Client: My target is a phage head closure protein from Pedomonas, possibly just one domain of it: MTGAEFLGRMRERVTFEAFTGLDDGLGGVTRGWRRVANGWAAIEMVAVKEETVAQQHARAIRYRLVARKPPGLNPGWRVRWRNRLLGITALADVDGRPELVLLQAREETVS

Here is the starting binder: SEEEEEIEEVIELIREYVPYTPVDEEPKTVTVSLSSGSVYKVKLRRVKKGVLVIIFSKDDEVYRVLLEEEEQ

Computed backbone of the complex, before any changes:
């Protein structure tokens, strides 16, 4: 699938969220997720591998996403999609298409 | 090990990337950033049997693999 084919498949609405520290007023930092960008993505679910944990439906679900890269994107961000939260596990720039990013992500699991 | 698990994740991502990259025309370099904070530089080069993948951490080669292609 070429970069042009990826662009034609970017039909899923997503929100990028960054995990950032906020000043708590006591010299410390509280943590919170902040919506930093919206966009369109091509999303593909990767086959789920069985693990030893009990929550089968929530664990080991992996996704591949291709999207236009929001400024400042890093693997500490997450992606919100259809009431799902997808933690980024890896990202790579798409050579020849610097405006695009390839993401590997995993739905949040309960341990 | 953590490095071995990270290398597997890099390879998994690269396997899905290679079909969409025109490495036939020229070697490519892909930077892969992981949620752990690790950054890997991955060089891809067309060779006779498929695509050679060489993974670097901090400019040191840490892994290589040949992704062989199926017969046409």
């Amino acid at each position: 699938m070429t970069g042009a084919e990826f662009l034609g498949r970017m039909r899923e609405r997503v929100t990028f969220e960054a995990f950032t520290g906020l000043d708590d007023g006591l010299g410390g930092v509280t943590r919170g997720w902040r919506r930093v960008a919206n966009g369109w993505a091509a999303i593909e679910m990767v086959a789920v591998k069985e693990e030893t944990v009990a929550q089968q439906h929530a664990r080991a679900i992996r996704y591949r996403l291709v999207a236009r890269k929001p400024p400042g994107l890093n693997p500490g961000w997450r992606v919100r999609w259809r009431n799902r939260l997808l933690g980024i596990t890896a990202l790579a720039d798409v050579d020849g298409r610097p405006e695009l990013v390839l993401l590997q992500a995993r739905e949040e699991t309960v341990s | 090990s953590e490095e071995e698990e990270e290398i597997e994740e890099v390879i998994e991502l690269i396997r899905e990337y290679v079909p969409y990259t025109p490495v036939d025309e020229e070697p490519k370099t892909v930077t892969v950033s992981l949620s752990s904070g690790s950054v890997y530089k991955v060089k891809l080069r067309r060779v006779k049997k498929g695509v050679l993948v060489i993974i670097f951490s901090k400019d040191d080669e840490v892994y290589r693999v040949l992704l062989e292609e199926e017969e046409q």

How does it sit?

Consultant: Every structure and effect here is predicted; none rests on measurement. The binder lays its first helix and first strand against the target. On the helix, L13 rests on target A90, L91, A92, L102 and Q104, Y17 hydrogen-bonds to the backbone of target D93 and D95, and Y20 meets target M1 and F6. Binder S33 and S35 pair backbone to backbone with target L91 and T89, while binder E12 and K28 form salt bridges with target R62 and D95. We compare each mutant with the reference, the best design so far.

Client: What does V32→E do to affinity?

Consultant: It reduces predicted affinity. V32, on the binder's strand, only grazes target A90, L91 and A92, and the mutant has no reliable pose. A charge probably suits this nonpolar stretch poorly.

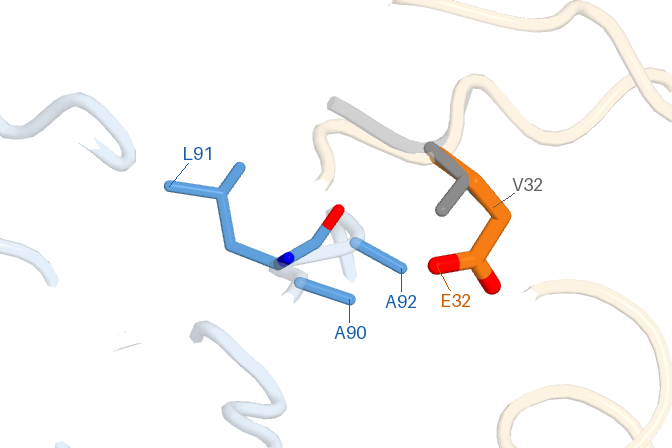
V32→E overlaid on the reference pose near target A90, L91 and A92, with the old side chain gray, the new orange and target residues blue. Each close-up shows one of several predicted models, with close polar atoms joined by dashes; the text goes by what most predictions agree on, which may be fewer bonds.

Client: Does L13→D improve complementarity?

Consultant: No, modelled binding worsens. Leucine covers the target patch around A90 and L102; with aspartate, the binder cannot be placed confidently. Burying a short, charged side chain there is likely costly.

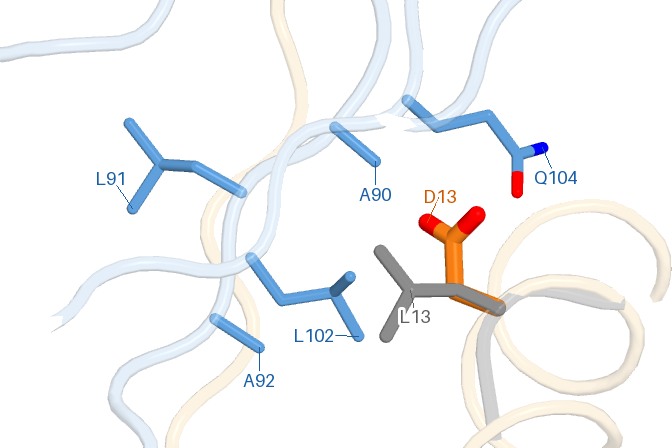
L13→D overlaid on the reference pose, with target A90, A92 and L102.

Client: Does S33→H push affinity up or down?

Consultant: Neither way, by the prediction. Histidine keeps this strand position's contact with target P75 and L91, including the backbone hydrogen bond. Binder K28 loses its salt bridge to target D95, at no evident cost.

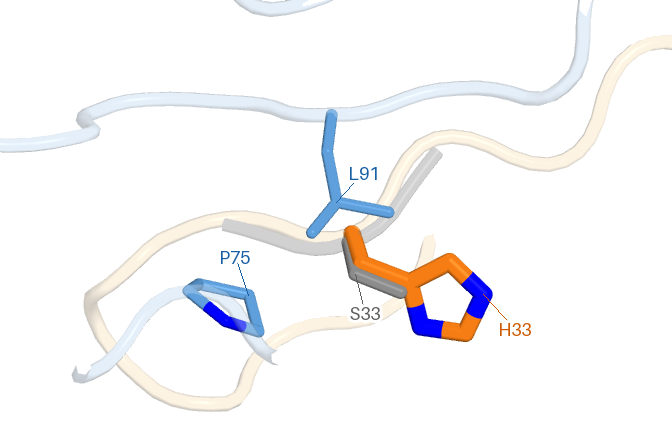
S33→H beside target P75 and L91.

Client: With S33→A, should we expect improvement?

Consultant: No, expect no meaningful change. Alanine keeps the same contacts too, suggesting that the backbone does the work here. We retain serine.

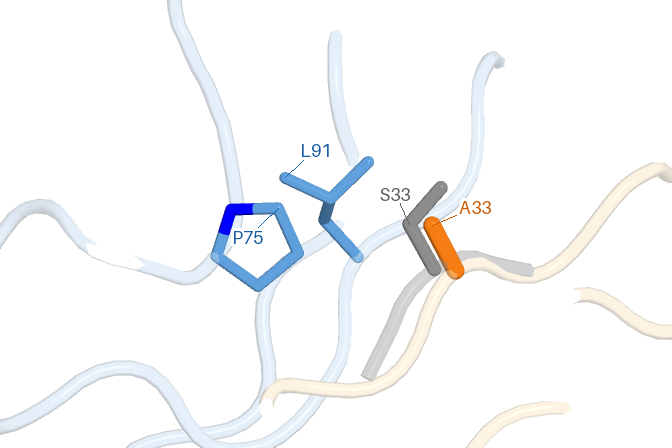
S33→A beside target P75 and L91.

Client: Is the binder worse than the reference after L13→F?

Consultant: No, it is predicted to bind far better. Phenylalanine touches the same target residues as leucine, and its broad ring plausibly covers them more fully. Binder Y17 also gains contact with target A92, and Y20 with target L102. This mutant becomes the reference.

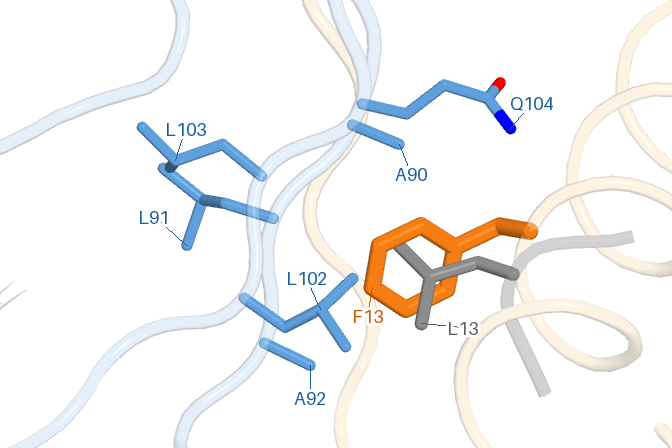
L13→F with target A90, L91, A92, L102 and Q104.

Client: Is binding better after P19→L with Y20→R, or not?

Consultant: Not better; the prediction is much worse. At the helix's end, P19 skims target M1, while Y20 lies against target F6, R64, V66 and L102 and hydrogen-bonds to R64. The mutant finds no convincing pose. Arginine may be repelled by target R64, but either substitution could be responsible.

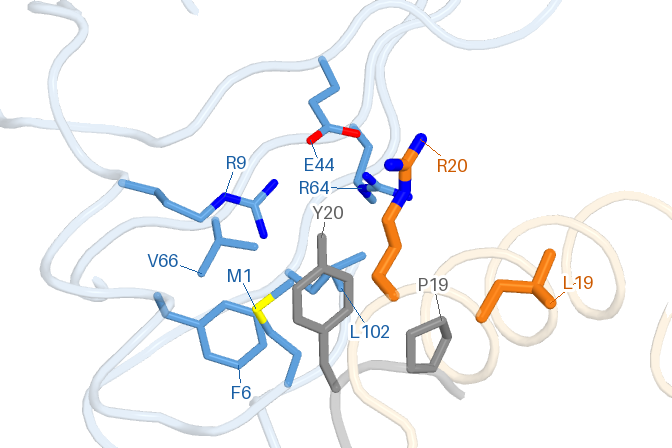
P19→L and Y20→R overlaid on the reference pose, with target M1, F6, R64 and L102.

Client: What happens to affinity with L34→E?

Consultant: Predicted affinity drops sharply. L34, on the strand, sits against target A90, and glutamate leaves the pose uncertain. Alanine's methyl group offers nothing to offset a charge, which may be why.

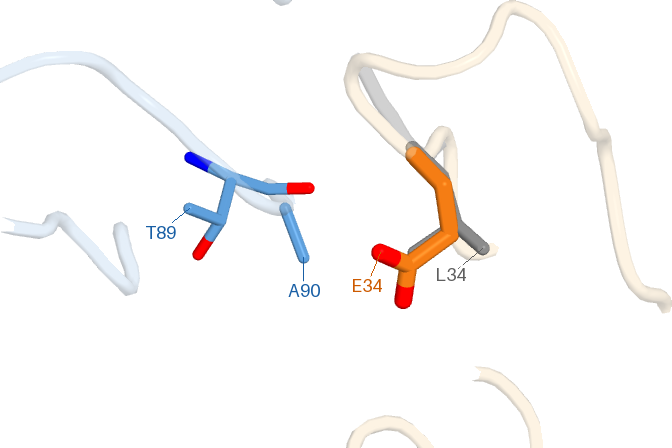
L34→E beside target T89 and A90.

Client: Does T21→V improve the fit?

Consultant: No, computed binding worsens. T21, in the loop after the helix, hydrogen-bonds to target D95; valine is similar in size but lacks the hydroxyl and makes no lasting contact. Binder Y17 also loses its bond to target D93. New hydrogen bonds from binder E16, Y20 and T29 apparently fail to compensate.

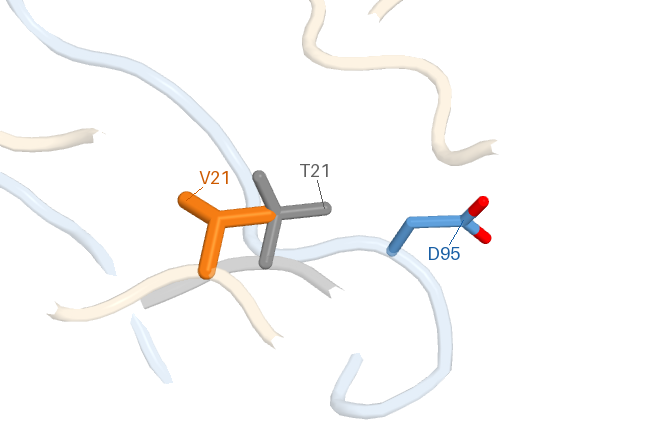
T21→V beside target D95.

Client: Which way does L34→W move affinity?

Consultant: Far down, in the model. Tryptophan still meets target A90, but binder F13 loses target L91 and Y17 loses target V94. The bulky ring may disturb how the neighboring helix sits.

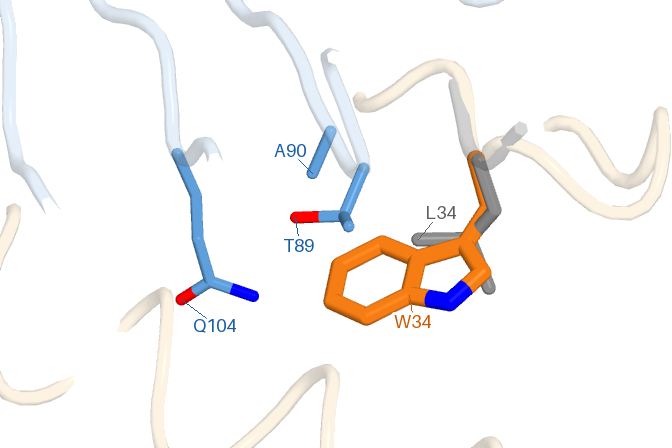
L34→W with target T89, A90 and Q104.

Client: Would E12→D improve the binder?

Consultant: No, expect about the same binding. The shorter aspartate gives up this helix position's salt bridge to target R62 and merely brushes target Q104, so that bridge seems dispensable. We keep glutamate.

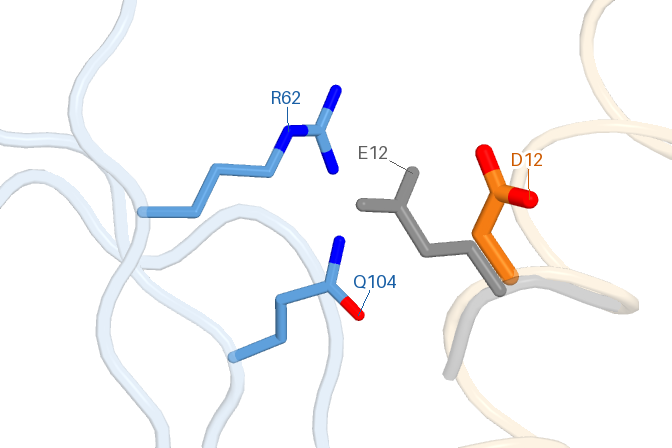
E12→D with target R62 and Q104.

Client: Does E9→T make a worse binder?

Consultant: No, its predicted binding is better, and it becomes the reference. In the preceding design, E9 on the helix only skirts target T89 and Q104. Threonine just grazes Q104, and binder Y17 loses contact with target V94. These contacts do not explain the gain.

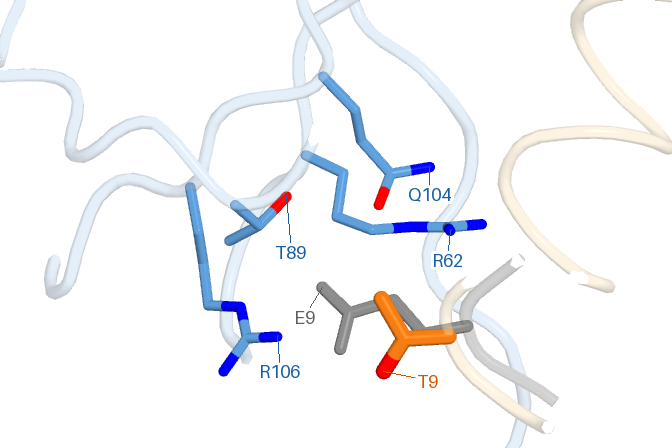
E9→T with target R62, T89 and Q104.

Client: Is binding better with E12→N and P19→Y together?

Consultant: No, it is computed to be far worse. Asparagine drops the salt bridge to target R62, and tyrosine trades a faint touch on target M1 for one on R64. Binder Y20 gains a backbone bond to target M1. Aspartate lost the same bridge harmlessly, so that loss alone is a weak explanation, and neither substitution can be singled out.

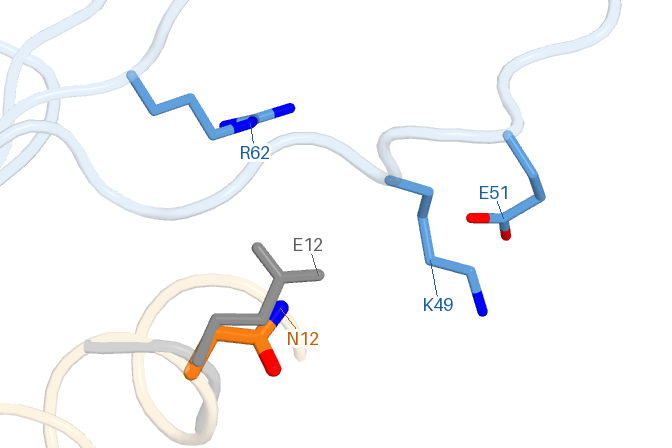
E12→N with target K49, E51 and R62.

Client: What do V32→A and L34→M do to affinity?

Consultant: Together they greatly reduce predicted affinity. Alanine remains at the fringe of target L91 and A92, and methionine still meets target A90. Helix contacts shift: binder E16 gains a salt bridge to target R64, but Y17 loses its bond to target D93. The pair may alter how strand supports helix; their separate effects are unknown.

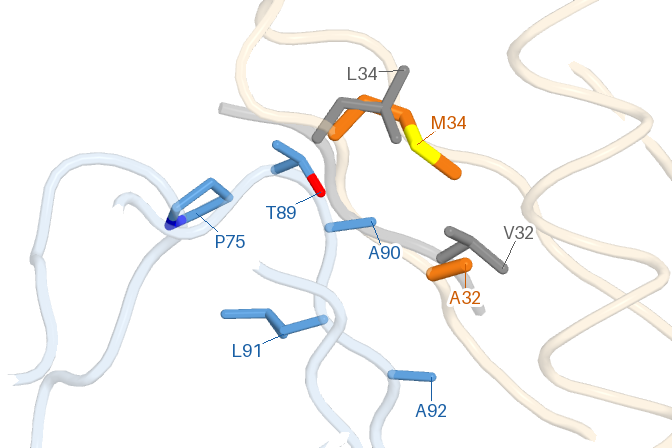
V32→A and L34→M with target A90, L91 and A92.

Client: Does Y20→H improve complementarity?

Consultant: No, modelled binding is much worse. In this reference, Y20 lies against target M1 and R64 and hydrogen-bonds to R64. Histidine keeps all that and adds a backbone bond to M1, while binder K28 no longer rests on target D95. The contacts hardly explain such a drop; perhaps histidine is too polar here.

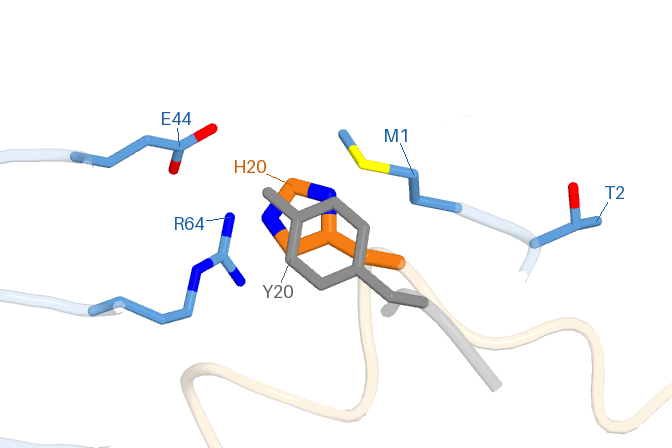
Y20→H with target M1, E44 and R64.

Client: Does F13→R send affinity up or down?

Consultant: Down, by the prediction. The binder adopts a different pose, in which arginine has no stable contact with the target. The nonpolar patch that phenylalanine covers seems inhospitable to either charge.

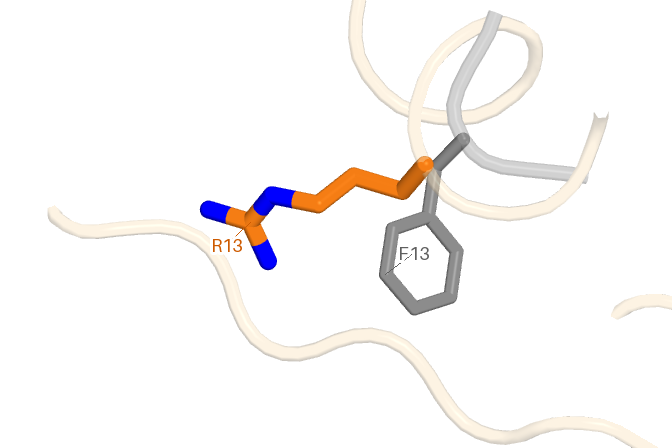
F13→R, with the old binder overlaid on the new pose and no target residue near enough to draw.

Client: Should we expect a gain from E16→Q?

Consultant: No, expect little change. E16, on the helix, touches target V46 and hydrogen-bonds to target Q104; glutamine instead makes a hydrogen bond with target R64 involving backbone. The charge appears optional, and glutamate stays.

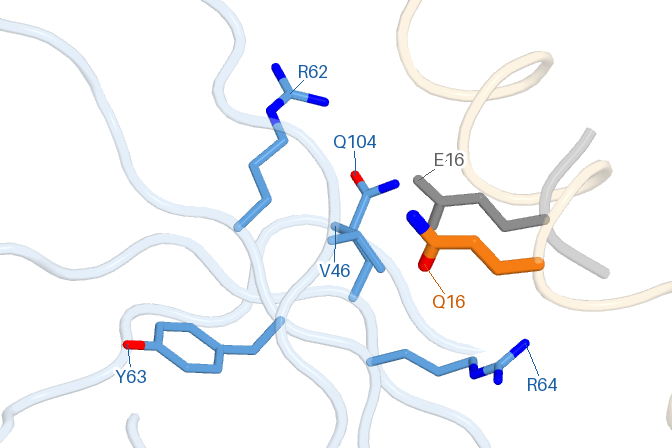
E16→Q with target V46, R64 and Q104.

Client: Is the binder worse after F13→N?

Consultant: Yes, far worse in the prediction, with no trustworthy pose. Asparagine is neutral yet small and polar, so avoiding charge is evidently insufficient: the patch around target A90 and L102 seems to need nonpolar cover.

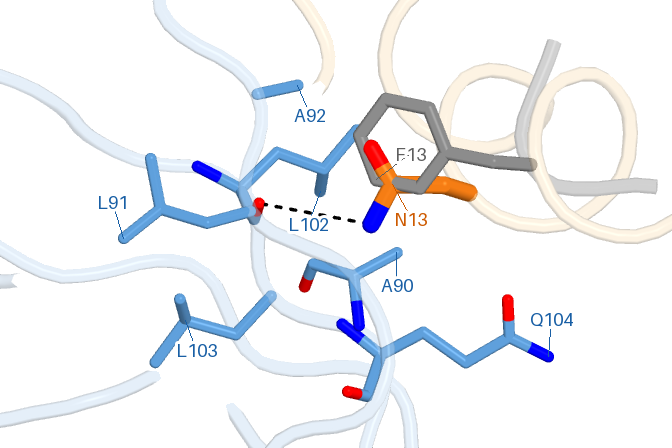
F13→N with target A90, L91, A92, L102 and Q104.

Client: Is binding better after V30→S, or not?

Consultant: Not better; expect a large decline. V30, on the strand, hardly reaches target A92, whereas serine hydrogen-bonds to the backbone of target D93. That new bond cannot explain a loss. Valine favors strands and may help hold the binder's own fold.

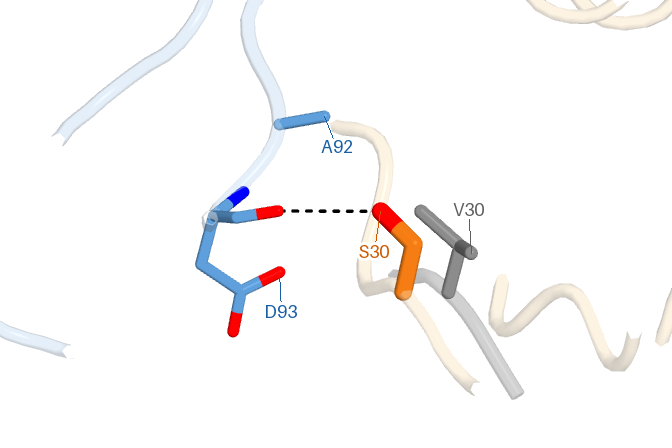
V30→S beside target A92 and D93.

Client: What do P19→Y and Y20→I do to affinity?

Consultant: They raise predicted affinity, giving a new reference. Where proline only skims target M1, tyrosine hydrogen-bonds to its backbone and lies against target T2, G3 and R64. Isoleucine leaves Y20's partners, target M1 and R64, for the nonpolar F6, L7 and L102. Binder E16 also gains a salt bridge to target R64. Y19 plausibly takes over the polar contacts while I20 fills a greasy recess, but the credit belongs to the pair, especially as P19→Y fares badly alongside E12→N.

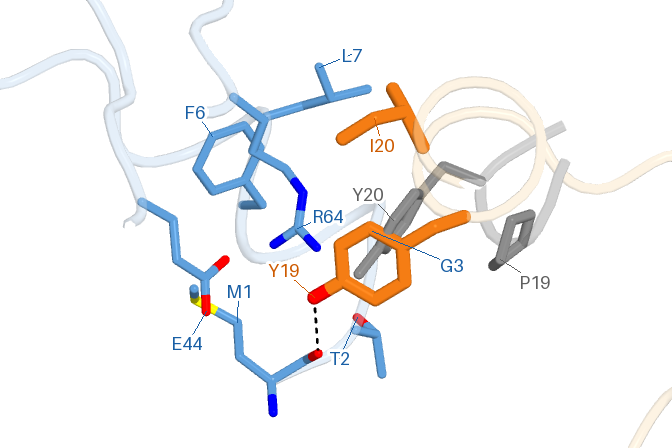
P19→Y and Y20→I with target M1, T2, G3, F6, L7 and R64.

Client: Which design is best overall?

Consultant: That one, carrying E9→T, L13→F, P19→Y and Y20→I. It has a confidently modelled interface and is predicted to bind far better than the start: SEEEEEIETVIEFIREYVYITPVDEEPKTVTVSLSSGSVYKVKLRRVKKGVLVIIFSKDDEVYRVLLEEEEQ

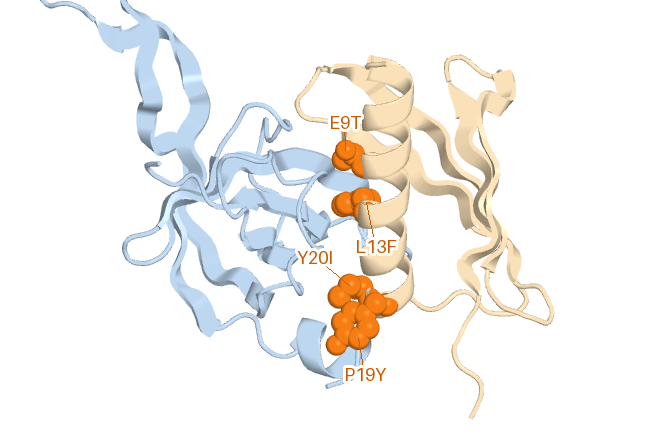
The final complex, target pale blue and binder pale orange, with side chains that differ from the start as orange spheres.

Client: So what does this target want from a binder?

Consultant: The predictions favor a large nonpolar side chain at binder position 13, with phenylalanine the best tried, over target A90, L91, A92 and L102. They favor Y19 and I20 together, the tyrosine along the target's N-terminus and the isoleucine against target F6, L7 and L102. T21's hydroxyl near target D95 seems worth keeping, as does threonine at binder position 9. Binder Y17 bonds to the target backbone at D93 and D95, though no mutant tests it.

On the binder's strand, the predictions favor retaining V30, V32 and L34, along with the backbone pairing at 33 and 35. Binder positions 12, 16 and 33 tolerate the single substitutions tried. Avoid charged or small polar residues at 13, serine at 30, glutamate at 32 or 34, tryptophan at 34 and histidine at 20. An added hydrogen bond is no guarantee of better predicted binding, and well-fitted nonpolar surface appears to matter more.